# Fitting a minibinder to a DUF4258 protein, swap by swap

A phenylalanine sits on a loop of our target, an archaeal DUF4258 domain-containing protein, with side chains from an 83-residue minibinder gathered around its ring. All structures and binding effects described here are computed predictions rather than measurements.

The target sequence: MEFVNKFNRNIRLTNERWKHITDTHPELQNLLNELGGALKEPEIVKNSVNNEDVVLFYRFYEHIYKGKYMCVVVKLNDELIITAYITDRIKRGEVVWKKN

The starting binder: GIKELAERVLQRLKNSSKSRADEDKFLQEDEELVKELEAAAGKNSKKIRRKLRRLRRLRKSGSNPSLALFAMLSIAQALLQQQ

Here is the predicted structure of the unmutated complex.
């Protein structure tokens, strides 16, 4: 499964990664469209402080738990989604891109 | 201006490839973007100087062209916030 992100790159979601995501975060099982939307039209994109090859895509959704962020974590070298989760905070890290 | 420079970096990233050979064709153009970012930054911001050093390291290694382009975008974004 592939998603085109904000930077026009195809990002892979493998069956193994999706199973890991839904096993760890069962609430994402019905949020695959929101996951894709966070990649395509993020509000903020950050580089991980712990790994420069890891980038986090954040998008706010009002319908998720009365307003939460979808966070999609991507490993750039592999163009692979490594995890995703719902959160009310944006982690520290270098801003790579921010919606005006 | 900074806004136009940031848009040029974003468009360059959107047109990037994973292929090293494809990206080598842009080495001169990318260097001109880097020099414009350095000029726009001046010499006063310690955070921006750190980002520029990282960018130069990533470009020199050449192992991941996408990381260098993301570093350029990060610098452009930081410069926009200073305006």
């Amino acid at each position: 499964m592939e998603f085109v992100n904000k930077f026009n790159r195809n990002i892979r979601l493998t069956n193994e990664r999706w199973k890991h995501i839904t096993d760890t975060h069962p609430e994402l099982q019905n949020l695959l469209n929101e996951l894709g939307g966070a990649l395509k039209e993020p509000e903020i994109v950050k580089n991980s402080v712990n790994n420069e090859d890891v980038v986090l895509f954040y998008r706010f959704y009002e319908h998720i738990y009365k307003g939460k962020y979808m966070c999609v974590v991507v490993k750039l070298n592999d163009e692979l989604i490594i995890t995703a989760y719902i959160t009310d905070r944006i982690k520290r890290g270098e801003v790579v891109w921010k919606k005006n | 201006g900074i806004k136009e420079l940031a848009e040029r970096v974003l468009q360059r990233l959107k047109n990037s490839s994973k292929s090293r050979a494809d990206e080598d064709k842009f080495l001169q153009e990318d260097e001109e973007l880097v020099k414009e970012l350095e000029a726009a930054a001046g010499k006063n911001s310690k955070k921006i100087r750190r980002k520029l050093r990282r960018l130069r390291r990533l470009r020199k290694s050449g192992s991941n062209p996408s990381l260098a382009l993301f570093a350029m975008l990060s610098i452009a974004q930081a410069l926009l916030q200073q305006q």

That ring is target Phe7, met by binder helices 1 and 4. The binder's first loop reaches target Arg9, while helix 3 faces target Glu52 and Glu94. In each trial, a script makes swaps in the incumbent, the best design so far.

## 1. What does Ser16→Ile do in the first loop?

Ser16→Ile ranks lower than the starting design. Binder Ser16 hydrogen-bonds to target Arg9, including through the backbone, whereas isoleucine only grazes it. Losing those bonds probably contributes, though contacts with target Glu79 and Trp97 also disappear.

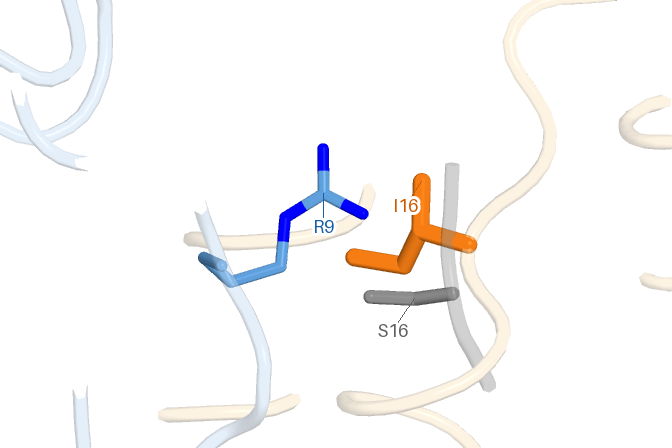
Ser16→Ile beside target Arg9, with the old side chain gray, the new one orange and the target residue blue. Here and below, any dashes link polar atoms that lie close in one sampled model; some don't hold up in repeat predictions, and the text doesn't count them.

## 2. How do Lys14→Ala and Phe70→Val fare together?

Predicted affinity is lower with this pair. In helix 1, Ala14 trades lysine's contacts with target Phe7 and Asn8 for a backbone hydrogen bond to Arg9. In helix 4, Val70 still meets target Leu76 and Val96 but no longer reaches Phe7. Both shorter side chains withdraw from the ring, so either could be responsible.

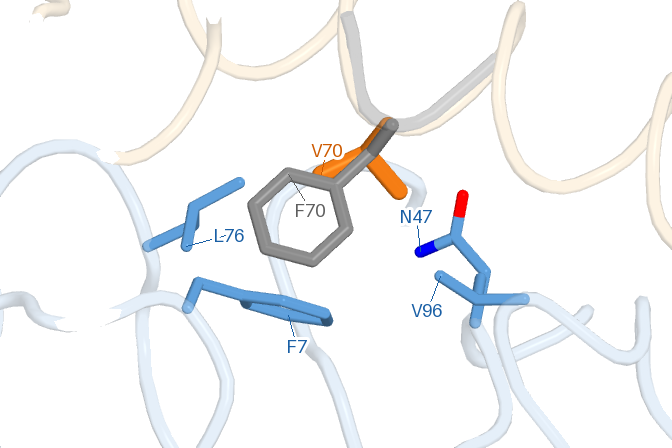
Phe70→Val among target Phe7, Asn47, Leu76 and Val96.

## 3. What comes of Arg54→Ser with Phe70→Lys?

The combination ranks far lower. Its placement on the target is too uncertain for new contacts to be read. Plausibly, serine cannot replace Arg54's bonds from helix 3 to target Asn47, Glu52 and Glu94, while charged lysine suits Phe70's hydrophobic surroundings poorly.

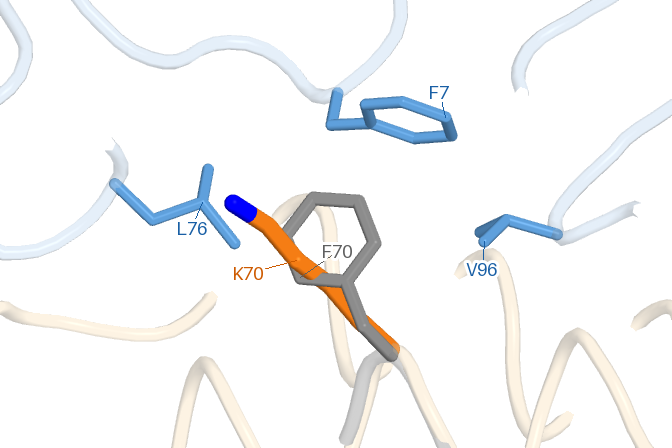
Phe70→Lys laid onto the earlier design's pose, with target Phe7, Leu76 and Val96.

## 4. How does Leu10→Asp affect helix 1's contact?

Leu10→Asp is far inferior by the score. Leucine rests against target Phe7, but aspartate hardly reaches it, and binder Ser16 loses a hydrogen bond to target Arg9. A short, charged side chain is probably a poor partner for the ring.

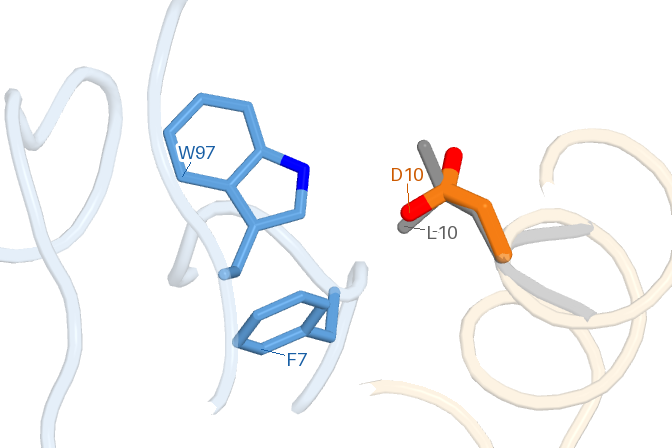
Leu10→Asp near target Phe7 and Trp97.

## 5. What about Leu10→Ala?

Leu10→Ala is also predicted to bind far worse. Alanine makes no lasting target contact, and a new touch between binder Lys51 and target Glu94 does not compensate. Since alanine is neutral, the likely common cause at this position is the loss of leucine's hydrophobic bulk against Phe7.

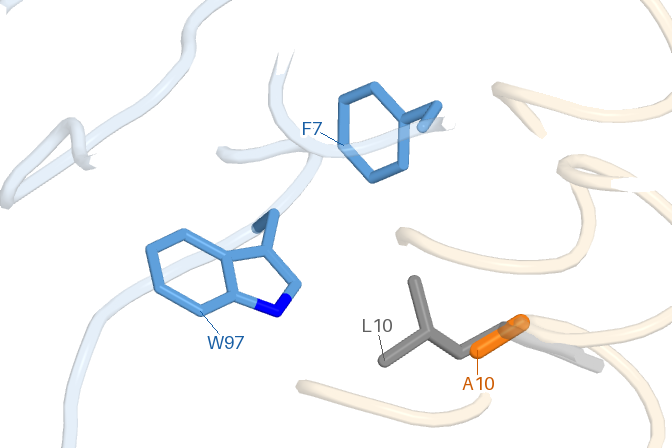
Leu10→Ala near target Phe7 and Trp97.

## 6. What does Gln77→Asn change in helix 4?

Gln77→Asn ranks lower. Glutamine lies against target Trp97 and hydrogen-bonds to the backbone of Lys98. Asparagine, one carbon shorter, gives up both and bonds to the backbone of target Val96. The amide group is the same, so reach seems to matter.

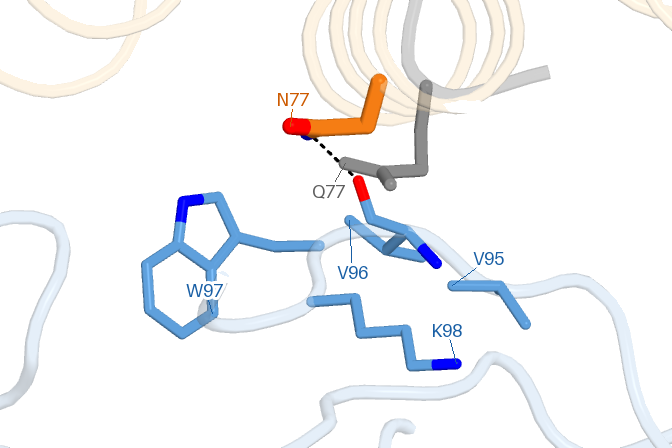
Gln77→Asn alongside target Val95, Val96, Trp97 and Lys98.

## 7. Where do Lys51→Gln and Arg57→Val leave the design?

Predicted affinity is about the same, and the starting design stays. These helix 3 swaps remove salt bridges to target Glu94 and Glu52, respectively. Gln51 still leans on Glu94, while Val57 has no persistent partner. Those bridges appear dispensable, perhaps because water competes well for surface charges.

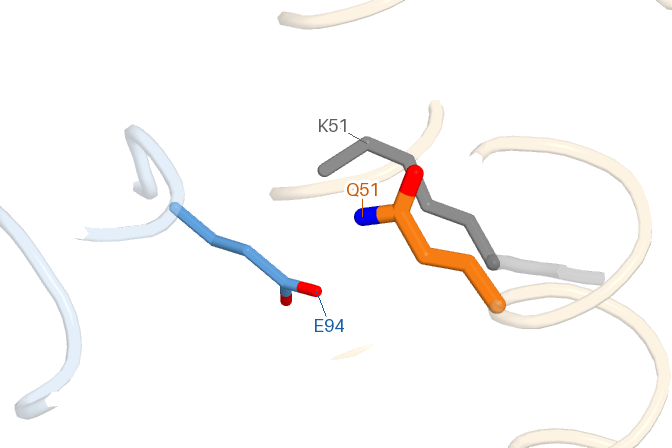
Lys51→Gln beside target Glu94.

## 8. What happens with Ser66→Ile and Phe70→Tyr?

This pair ranks higher and becomes the incumbent. In helix 4, Ile66 settles against target Arg9, which serine only brushed. Tyr70 keeps an aromatic ring against target Phe7 and Leu76, loses Val96 and adds a hydrogen bond to Asn5. Either swap could supply the gain.

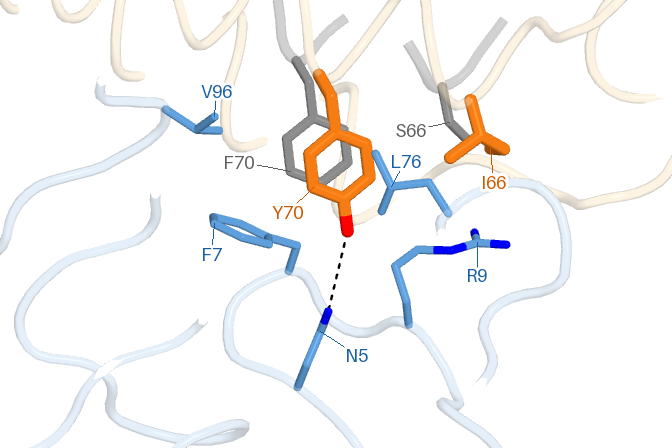
Phe70→Tyr and Ser66→Ile with target Asn5, Phe7, Arg9, Leu76 and Val96.

## 9. How does helix 4 respond to Leu73→Phe?

Predicted affinity is far lower with Leu73→Phe. The ring retains leucine's contacts with target Phe7 and Trp97 but loses Val96. Binder Gln77 also loses Val96, and binder Arg54 its salt bridge to target Glu52. Despite new hydrogen bonds elsewhere, the larger, flatter side chain may disturb the fit.

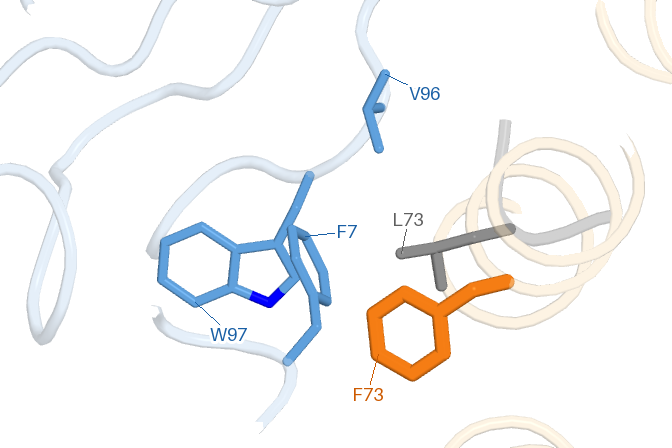
Leu73→Phe among target Phe7, Val96 and Trp97.

## 10. What follows from Ser17→Asp and Gln77→Glu?

Together they rank far lower. Asp17, in the binder's loop, gains a salt bridge to target Arg9, but its neighbors Ser16 and Lys18 lose bonds to target Arg9 and Glu79. Glu77 retains only target Trp97. Unlike glutamine, charged glutamate cannot donate a side-chain hydrogen bond to a backbone carbonyl, though the loop changes may also contribute.

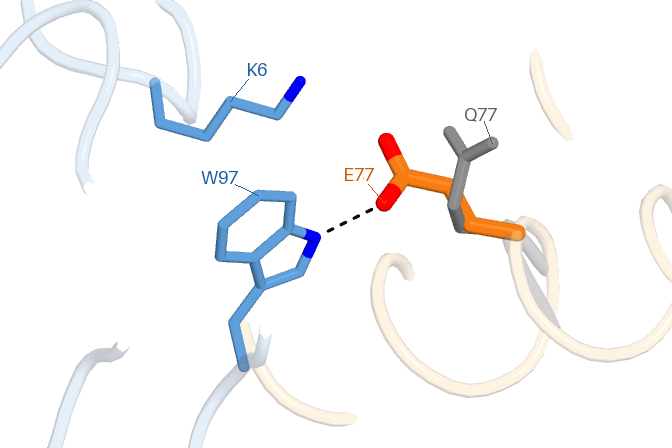
Gln77→Glu with target Lys6 and Trp97, the old binder laid onto the new pose.

## 11. What does Lys51→Ile do in helix 3?

Lys51→Ile is superior by the score and is carried forward. Isoleucine replaces the salt bridge to target Glu94 with close packing, while binder Arg54 picks up a bridge to that glutamate. Binder Leu67 and Ser74 gain contacts with target Leu76 and Glu94, respectively. A snugger fit may outweigh the polar bonds lost to target Glu79 and Val95.

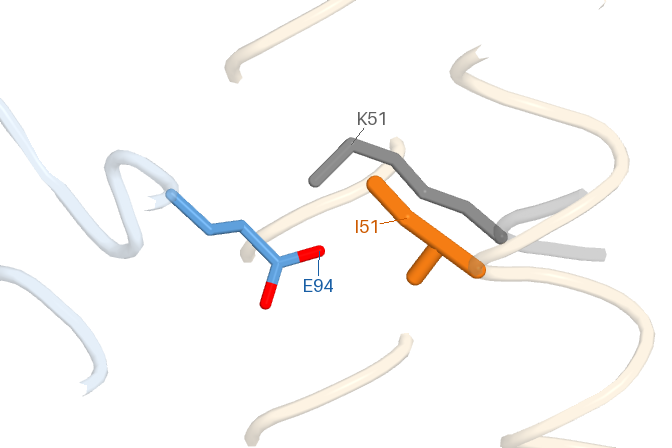
Lys51→Ile beside target Glu94.

## 12. How does Ile51→Arg compare?

Ile51→Arg ranks about level, so isoleucine stays. Arginine both lies against target Glu94 and pairs with its charge, but binder Arg57 loses its bridge to target Glu52. These changes may offset each other.

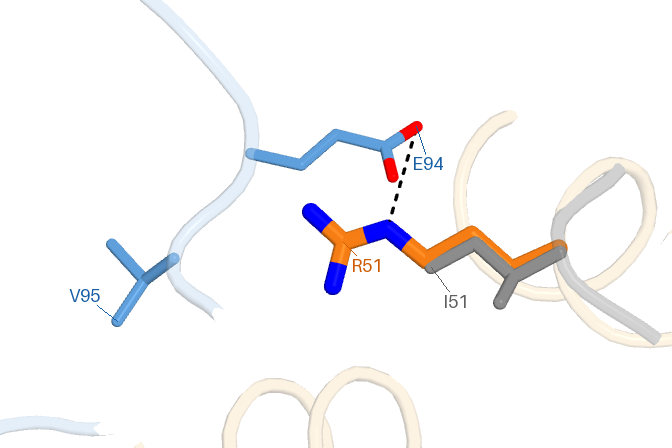
Ile51→Arg near target Glu94 and Val95.

## 13. What is the effect of Ile66→Asp?

Ile66→Asp leaves predicted affinity essentially unchanged and is not kept. Aspartate exchanges packing against target Arg9 for a salt bridge, but also sits near negatively charged target Glu79. Attraction and repulsion may roughly cancel.

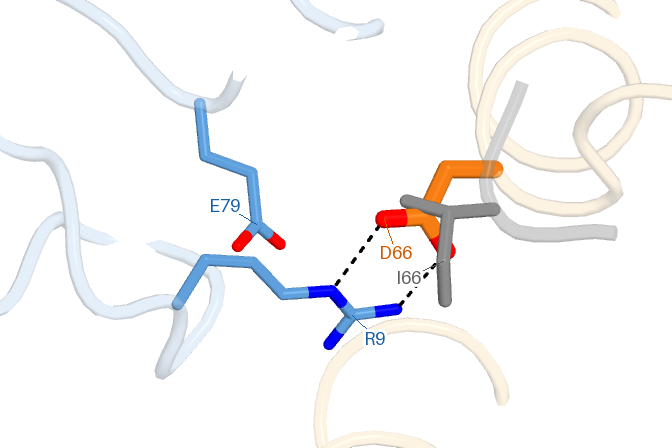
Ile66→Asp with target Arg9 and Glu79.

## 14. How do Ser16→Gln and Arg54→Lys play out?

The pair roughly ties with the incumbent, which stays. Gln16 touches target Arg9 and makes a backbone hydrogen bond to it, something Ile16 lacked. Lys54 keeps the bridge to target Glu94, loses Glu52 and bonds to Asn47. Each seems to preserve enough of the earlier polar chemistry, although opposing effects could be hidden.

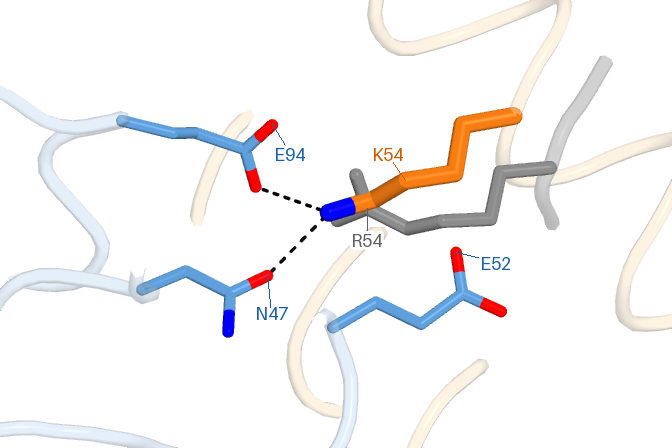
Arg54→Lys among target Asn47, Glu52 and Glu94.

## 15. What does Gly42→Pro do in a binder loop?

Gly42→Pro is predicted to bind better and becomes the incumbent. Neither residue holds a contact with the target, so direct interactions cannot explain this. Proline restricts the backbone and may steady the fold. Elsewhere, binder Lys18 gains a salt bridge to target Glu79, and binder Leu67 meets target Glu52.

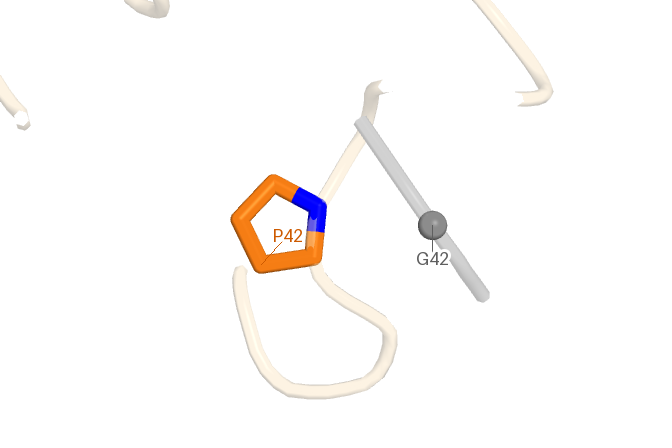
Gly42→Pro, with no target residue close enough to be drawn.

## 16. How does Ile51→Arg fare with Pro42 present?

This time Ile51→Arg ranks lower, and isoleucine is retained. Arginine again bridges to target Glu94, but despite other gains, binder Lys14 loses target Asn8 and binder Lys18 loses target Glu79. The swap may undo part of what came with proline, suggesting that its effect depends on the surrounding design.

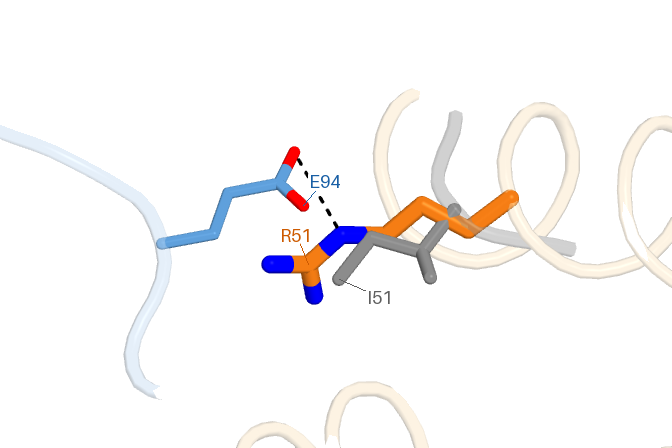
Ile51→Arg beside target Glu94.

## What this target wants from a binder

The best design comes from trial 15. It carries Gly42→Pro, Lys51→Ile, Ser66→Ile and Phe70→Tyr, ranks far higher than the start and has a confidently predicted interface.

Its sequence: GIKELAERVLQRLKNSSKSRADEDKFLQEDEELVKELEAAAPKNSKKIRRILRRLRRLRKSGSNPILALYAMLSIAQALLQQQ

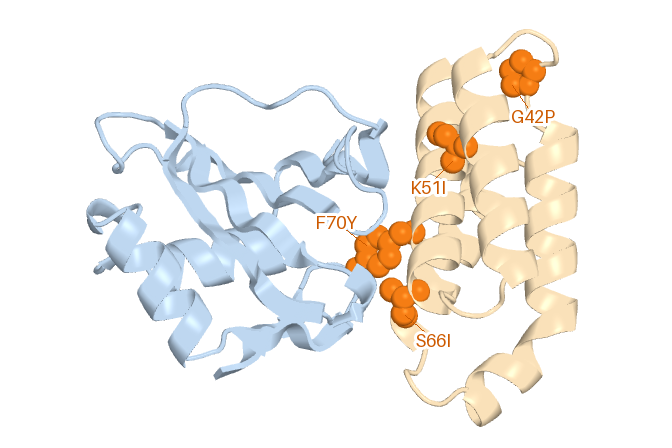
The final complex, with the target pale blue, the binder pale orange and side chains that differ from the start as orange spheres.

The predictions favor well-fitted hydrophobic cover for target Phe7: leucines at binder positions 10 and 73, and an aromatic ring at 70 that also reaches target Leu76 and Val96. Position 70 was only changed in pairs, and its hydrogen bond to target Asn5 is absent from the final model.

Around this core, they favor binder Gln77 reaching the backbone of target Lys98, a polar residue at 16 bonding to target Arg9, and probably a positive charge at 54 facing target Glu94. Isoleucine suits binder position 51 without a salt bridge, position 66 accepts isoleucine or aspartate, and proline is favored at 42, away from the interface.

The predictions argue against shrinking Leu10, enlarging Leu73 to phenylalanine, shortening Gln77 or placing isoleucine at 16. Paired swaps also cast doubt on valine or lysine at 70 and glutamate at 77.